Side-chain swaps in a minibinder against a Bifidobacterium BppU N-terminal domain-containing protein

The target was a BppU N-terminal domain-containing protein from Bifidobacterium.

Target sequence, possibly a single domain of the protein: MTQVKIDIGKLDANGIVDLANDSISVTPTSRFATATKKIVVDEPLKTALDQHGTITLNLPPTGKDWAYQLHVGAGTQHEFKVTFDVPDSANPVNFADLVTVDPATLIPNAGNPLSDIDQSDIDWAVDAINA

Starting minibinder: SYQEFNKNYFILRQKLLNAGDEELIRQLDQIYRGFIKVRKKKLSKKKRKRFMELFQRAMLEIYLAFEEKRAQ

The two are predicted to dock like this:
């Protein structure tokens, strides 16, 4: 069992969601994870973040052929899913170190010129936020 | 696509928190406020797509700024 620390934290009240006490679930991605360990296939771990937007999970380490999927905020506008591997570690690990941003997923379309976005486009978006 | 943007926001935000970069966190949160507010507005498909492209590119710039600082 490896301790995985998740710290999403509170967002400010000005229109960003507060994830304190929000529900989360963790589900193995593969049937083999449940067949070789004491994890039941059809029963994701369902729990909630604490009042600080944090939680520590005790999870079996993952093998090379399966991972966990974290699901946060189901049914909300801030809903997301992310897959992660859990190392076999005696020391707690930070969830932030198990995941990465893929910068290719921040490029809307192949062939769209990023040079067409300038400060005036950003200012318009900021003004729309404040209106 | 909205879930992918949410995923990237929360992952990048956690990395910024661990690094203690309060200025980039503030900028990232400002972008996310815009993203959430635009989703609540009744906009044409074209305008919504344009805003999503702007928000994605803005987050990419924050990601690249963070990665540049880490490389130092």
């Amino acid at each position: 069992m490896t301790q995985v620390k998740i710290d999403i934290g509170k967002l400010d009240a000005n229109g960003i969601v507060d994830l304190a006490n929000d529900s989360i679930s963790v589900t193995p991605t593969s049937r083999f994870a449940t067949a070789t360990k004491k994890i039941v296939v059809d029963e994701p771990l369902k729990t909630a973040l604490d009042q600080h937007g944090t939680i520590t999970l005790n999870l079996p380490p993952t093998g090379k052929d399966w991972a966990y999927q974290l699901h946060v905020g189901a049914g909300t506008q801030h809903e997301f899913k992310v897959t992660f591997d859990v190392p076999d570690s005696a020391n707690p690990v930070n969830f932030a170190d198990l995941v990465t941003v893929d910068p290719a997923t921040l490029i809307p379309n192949a062939g769209n010129p990023l040079s067409d976005i300038d400060q005036s486009d950003i200012d318009w978006a900021v003004d729309a936020i404040n209106a | 696509s909205y879930q992918e943007f949410n995923k990237n926001y929360f992952i990048l935000r956690q990395k910024l928190l661990n690094a203690g970069d309060e200025e980039l966190i503030r900028q990232l949160d400002q972008i996310y406020r815009g993203f959430i507010k635009v989703r609540k507005k009744k906009l044409s498909k074209k305008k919504r797509k344009r805003f999503m492209e702007l928000f994605q590119r803005a987050m990419l710039e924050i990601y690249l700024a963070f990665e540049e600082k880490r490389a130092q």

All structures and changes in binding described here were computed, not measured.

The first mutant combined K15N and L54M. Lys15, on the binder's first helix, had hydrogen-bonded to the backbone of target Ala96 and Val99, while Leu54, on the third helix, rested against target Ile117. With these swaps, the binder ended up with far worse predicted binding. No reliable pose emerged. Asparagine may have been too short to reach the backbone groups that lysine found, although the two effects could not be separated.

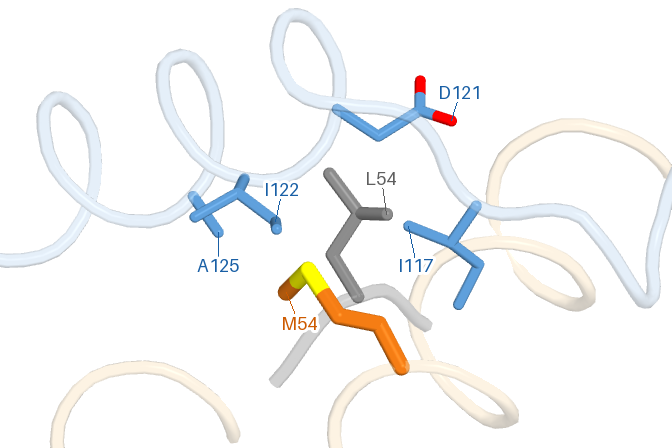
L54M is shown near target Ile117, Ile122 and Ala125, with the old side chain gray, the new one orange and target residues blue. Each close-up shows one of several predicted models, with close polar atoms joined by dashes; the text counts only contacts that most of the models share.

The starting design remained the template for L12S and K40L. Binder Leu12, in helix 1, had only grazed target Val101, and Lys40, in helix 2, had just reached target Gln77. This variant was predicted to engage the target much less strongly than the template did. It could not be placed with confidence, and such marginal contacts did not explain the loss.

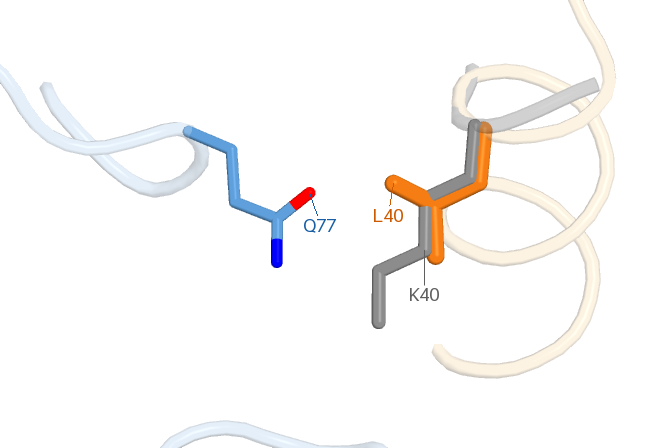
K40L is overlaid on the template's pose beside target Gln77.

F10K and I36P replaced binder Phe10, which lay among target Ile8, Leu19 and Phe80, and binder Ile36, which leaned on target Gln77. Computationally, this mutant compared very unfavorably with the template. Its position was uncertain, and either swap could have been responsible: lysine would bring a charge into a hydrophobic patch, and proline would tend to disrupt helix 2.

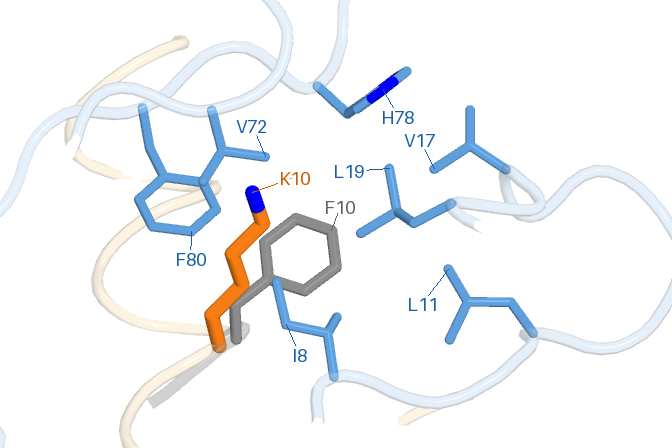
F10K is superimposed on the template's pose among target Ile8, Leu19, His78 and Phe80.

K15Q came with E53T, changing the binder lysine that bonded to the target backbone and a helix 3 glutamate that lay against target Pro108. The binder came out binding far worse in the prediction. There was no dependable complex to inspect. Glutamine is longer than asparagine but also neutral, so lysine's charged tip may have mattered as well as its reach.

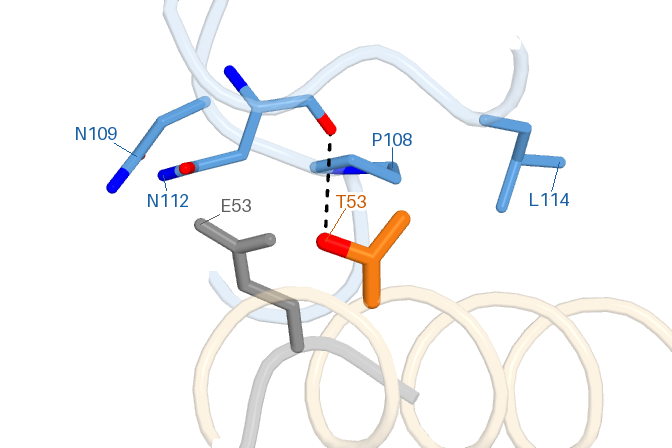
E53T is shown with target Pro108, Asn109, Asn112 and Leu114.

Next were I11A and Q30L. Binder Ile11 had sat against target Val99 and Val101, whereas Gln30, in helix 2, merely brushed target Ile129. The modelled variant held the target much more weakly than the template did. No clear binding mode remained. I11A seemed the likelier cause, since alanine would leave a gap where a branched side chain had met the valines.

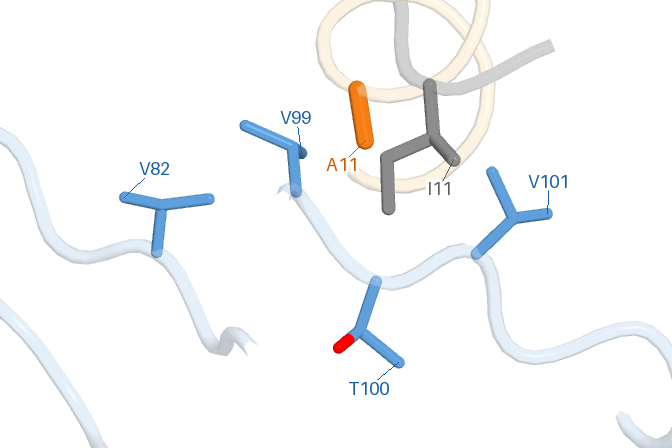
I11A appears with target Val82, Val99, Thr100 and Val101.

K15F and R33Y put aromatic rings in place of binder Lys15, with its bonds to the target backbone, and binder Arg33, which formed a salt bridge with target Asp12 and touched target Ile16. By computation, binding fell far short of the template's. The new contacts could not be trusted, but phenylalanine has no side-chain hydrogen-bond donor and tyrosine no positive charge, so both polar links were probably lost.

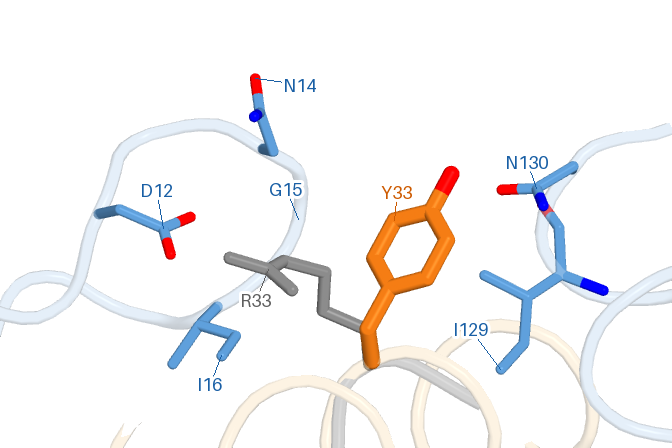
R33Y is laid onto the template's pose near target Asp12, Ile16 and Ile129.

N6Q and F10Y both fell in helix 1. Binder Asn6 had hydrogen-bonded to the backbone of target Gln77 and Glu79 and touched target His78 and Phe80, beside the patch covered by binder Phe10. For this pair, predicted binding ended up far worse. The binder found no convincing placement. The site may have had little room for an extra methylene, or no partner for a buried hydroxyl.

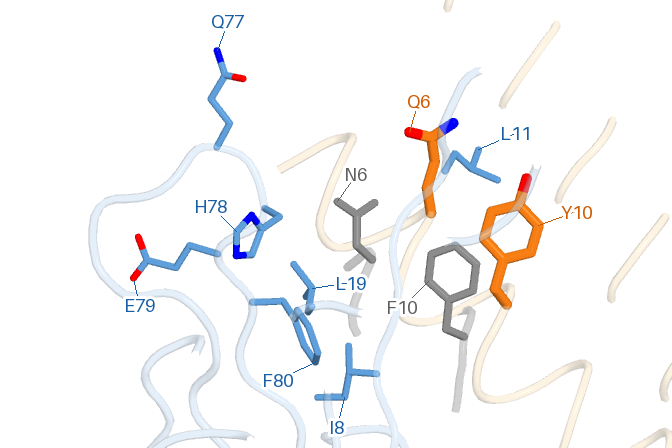
F10Y and N6Q are shown with target Ile8, Leu19, Gln77, His78, Glu79 and Phe80.

In the mutant with E4L and K37F, the outgoing binder residues were Glu4, which lay on target Thr105, and Lys37, which skimmed target Ala128 and Ala131. The variant was expected to engage far less strongly than the template. Its pose was unresolved. Both swaps traded a charge for a hydrophobic group, but the old contacts offered no clear reason for so large a drop.

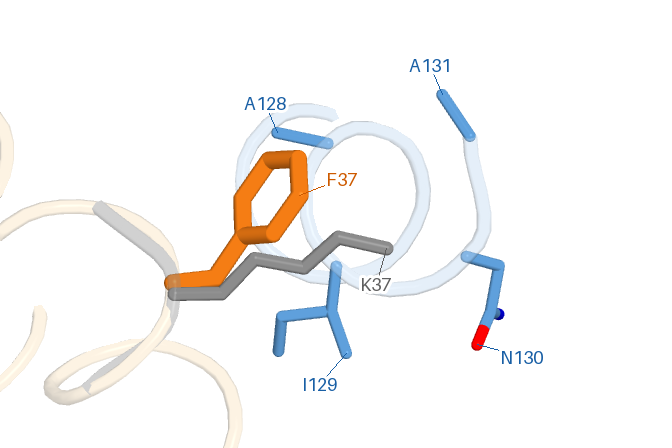
K37F is overlaid on the template's pose beside target Ala128, Ile129, Asn130 and Ala131.

F10L and E53P altered the binder ring that met target Ile8, Leu19 and Phe80, and the glutamate beside target Pro108. In the calculation, this binder compared very poorly with the template. It had no well-defined placement. Leucine may have filled the hydrophobic patch less completely than phenylalanine, and proline could have distorted helix 3.

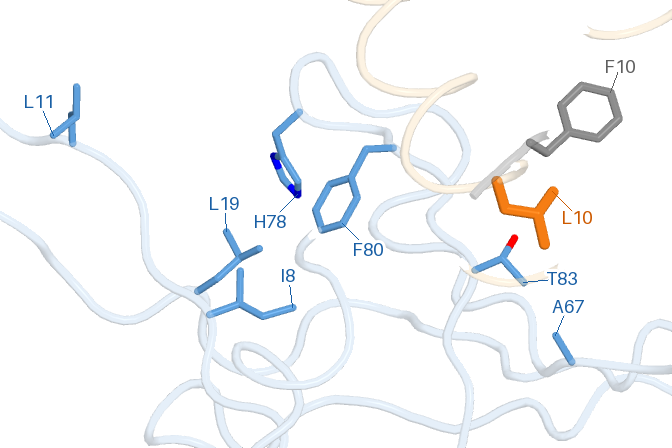
F10L is shown among target Ile8, Leu11, Leu19, His78 and Phe80.

R33K was paired with F55R. Binder Arg33 had contacted target Asp12 and Ile16, while Phe55, in helix 3, had no persistent contact with the target. These swaps left the binder with much worse predicted binding. No reliable complex formed in the model. Lysine kept the charge at position 33, so suspicion fell more on the loss of Phe55, which may have supported the binder's own core.

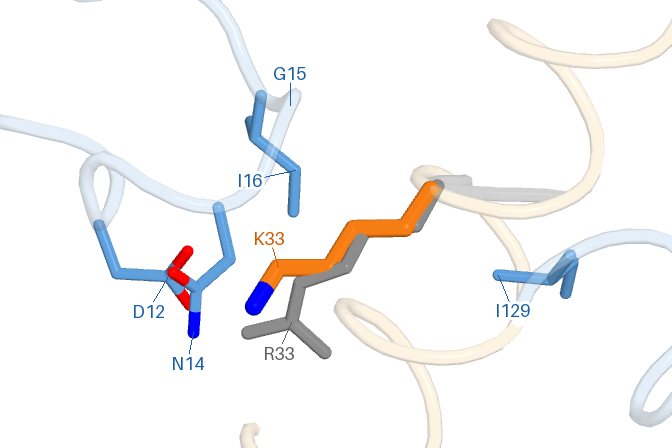
R33K is superimposed on the template's pose near target Asp12, Asn14 and Ile16.

K47L and F55M changed two helix 3 residues, neither of which touched the target consistently in the starting design. This variant engaged the target far more weakly than the template in the prediction. Its placement was uncertain, and direct contacts could not account for that. A second loss involving binder Phe55 fitted a structural role for the ring, without proving one.

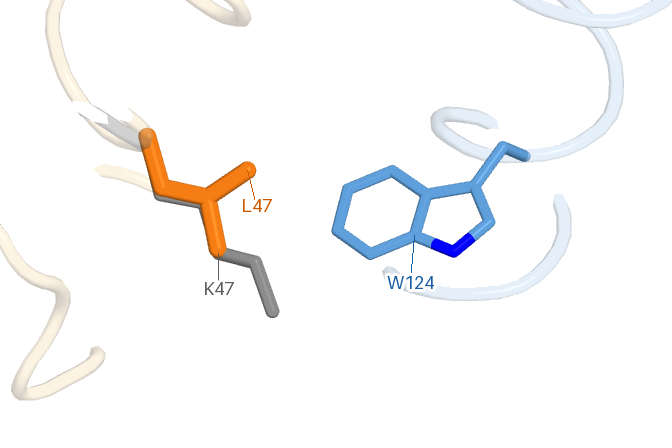
K47L is laid onto the template's pose next to target Trp124.

Q14M and R57L followed. Gln14, in the binder's first helix, had lain against target Asp7 and Ile8, and Arg57, in the third, against target Leu114. Computationally, this mutant bound favorably compared with the template, and it became the new template. Met14 kept the glutamine's contacts and added target Phe95, while Leu57 settled on target Pro108. Binder Asn6 lost touch with target Phe80. Both swaps offered nonpolar side chains to nonpolar surfaces, a plausible source of the gain, though neither could be credited alone.

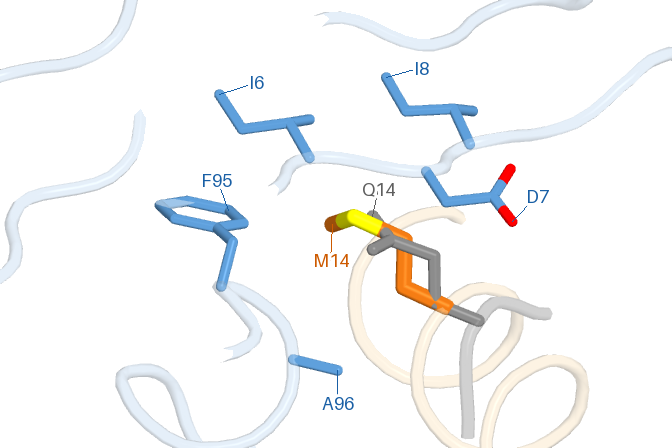
Q14M is shown with target Ile6, Asp7, Ile8, Phe95 and Ala96.

On that background, L17N and E53F replaced binder Leu17, which rested on target Asp7, and binder Glu53, still beside target Pro108. The binder ended up with about the same predicted binding, and neither swap was kept. Asn17 hydrogen-bonded to target Asp7, and Phe53 spread across target Pro108, Pro113 and Leu114. Binder Asn6 and Tyr63 also picked up target Glu79 and Leu106, respectively. The extra contacts brought no net benefit, perhaps because the new hydrogen bond only replaced bonds to water and the ring lay on an exposed loop.

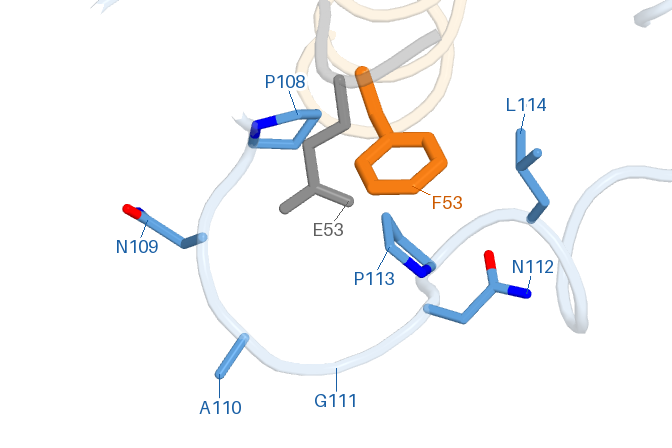
E53F appears alongside target Pro108, Pro113 and Leu114.

R39M and K47E removed two positive charges. Binder Arg39 had lain against target Gln77 and bonded to its backbone, and in this template binder Lys47 formed a salt bridge with target Asp121. The variant was predicted to engage about as strongly as the template, which stayed unchanged. Met39 made no lasting contact, and Glu47 lay against target Trp124. Binder Val38 and Lys41 lost that tryptophan, while target Ala128 met binder Phe51 instead of Lys37. Either the two polar links contributed little, or the repacking made up for them.

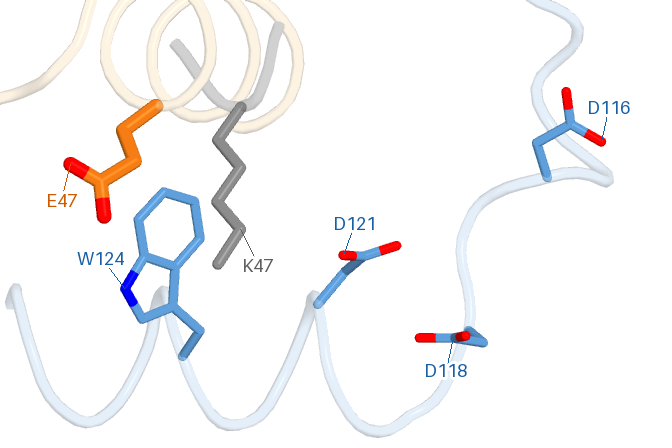
K47E is shown with target Asp116, Asp118, Asp121 and Trp124.

F10E was combined with Q56R. Binder Phe10 now touched target His78 as well as Ile8, Leu19 and Phe80, and binder Gln56 lay on target Leu106. In the model, this mutant compared very unfavorably with the template. It gave no credible pose. Burying a carboxylate among hydrophobic residues was probably costly, consistent with the losses that accompanied lysine, tyrosine and leucine here, although each came with a second swap.

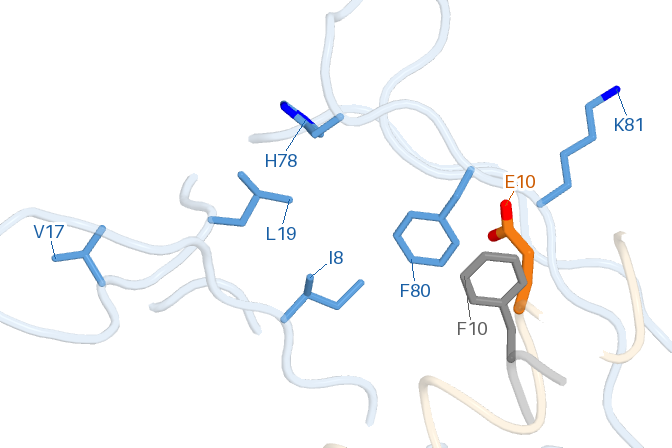
F10E is shown among target Ile8, Val17, Leu19, His78 and Phe80.

Q3M and Q30R exchanged two binder glutamines: Gln3, near the start of helix 1, had touched target Glu79, and Gln30 by now rested on target Ile129. With these swaps, the binder ended up binding better in the prediction, and both were carried into the template. Met3 retained target Glu79 and reached Lys81, while Arg30 stayed on target Ile129. Binder Asn6 and Lys7 gained packing against target Glu79 and Lys81, respectively. Methionine may have helped seat helix 1 along the aliphatic parts of those side chains, though arginine's charge could also have suited this acidic target.

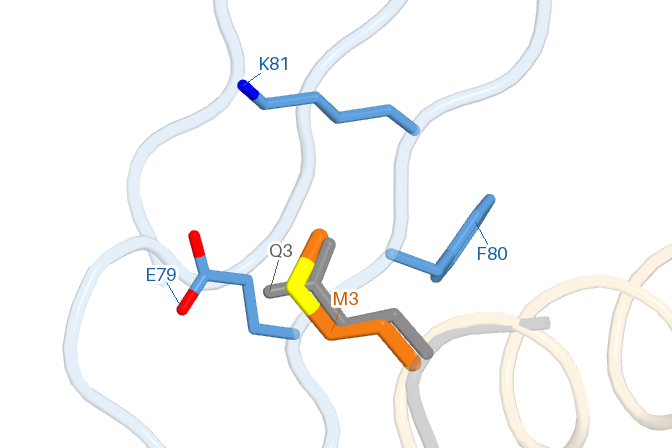
Q3M appears beside target Glu79, Phe80 and Lys81.

M14Q and E53R restored the original glutamine in place of binder Met14, which touched target Asp7, Ile8 and Phe95, and reversed the binder's charge beside target Pro108. This variant was computed to engage much less strongly than the template. It could not be positioned reliably. Losing methionine's hydrophobic contact probably contributed, but the starting design had docked with Gln14, so Arg53 may also have hurt, perhaps by adding to an already basic stretch of helix 3.

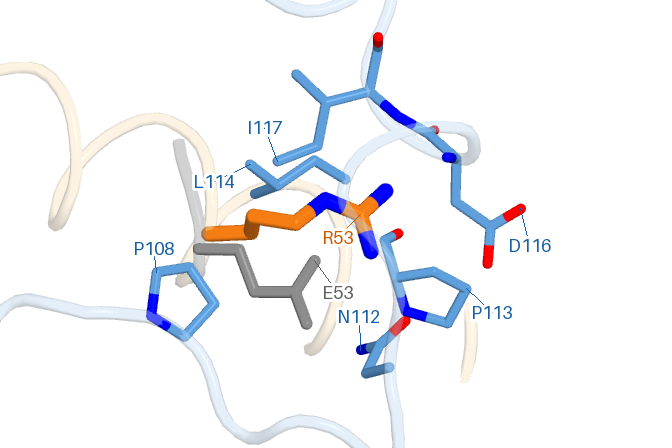
E53R is overlaid on the template's pose near target Pro108, Pro113, Leu114 and Asp116.

L17I and R33K changed binder Leu17, against target Asp7, and binder Arg33, which in this template touched target Ile16 without its earlier salt bridge. Computationally, the mutant bound comparably to the template, and it was not adopted. Ile17 contacted target Asp7 and Ile8, Lys33 kept target Ile16, and binder Lys37 gained packing and a backbone hydrogen bond with target Ala131. Similar side chains apparently did similar jobs. The tolerance of R33K here also pointed toward F55R as the cause of the earlier loss, though the backgrounds differed.

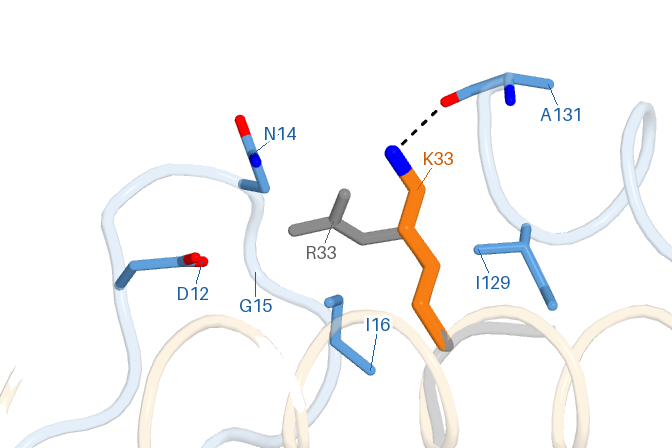
R33K is shown with target Asp12, Ile16, Ile129 and Ala131.

The best design overall carried Q3M, Q14M, Q30R and R57L. It had a confidently modelled interface and was predicted to bind far better than the starting minibinder.

Final sequence: SYMEFNKNYFILRMKLLNAGDEELIRQLDRIYRGFIKVRKKKLSKKKRKRFMELFQLAMLEIYLAFEEKRAQ

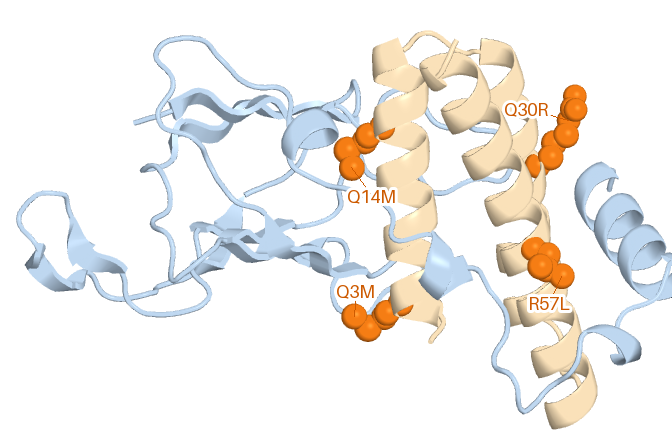
The whole final complex is shown with the target pale blue, the binder pale orange and the side chains changed by Q3M, Q14M, Q30R and R57L as orange spheres.

Taken together, the predictions favored a binder whose first helix combined hydrophobic packing with hydrogen bonds to the target backbone. That meant phenylalanine at position 10 against target Ile8, Leu19, His78 and Phe80, a branched hydrophobe at 11 against target Val82, Val99 and Val101, and flexible nonpolar side chains at 14 and 3 to reach target Phe95 and Lys81. Binder Asn6 and Lys15 supplied backbone bonds on either side of the central hydrophobes.

On helix 3, the favored design covered the target's nonpolar surface, with binder Phe51 on target Trp124, Leu54 on Ile117, Leu57 on Pro108 and Leu114, Met59 and Leu60 on Leu106, and Tyr63 on Val101 and Pro103. Helix 2 placed Arg30 on target Ile129. Binder positions 17, 33, 39 and 47 accepted some change, and 53 accepted phenylalanine, without a predicted gain.

The predictions argued against charging or reshaping binder Phe10, trimming Ile11, replacing Lys15 or Phe55, and putting proline into the helices. Because every swap was made as part of a pair, these preferences remained inferences, best supported at positions 10, 15 and 55, where different replacements repeatedly accompanied large losses in predicted binding.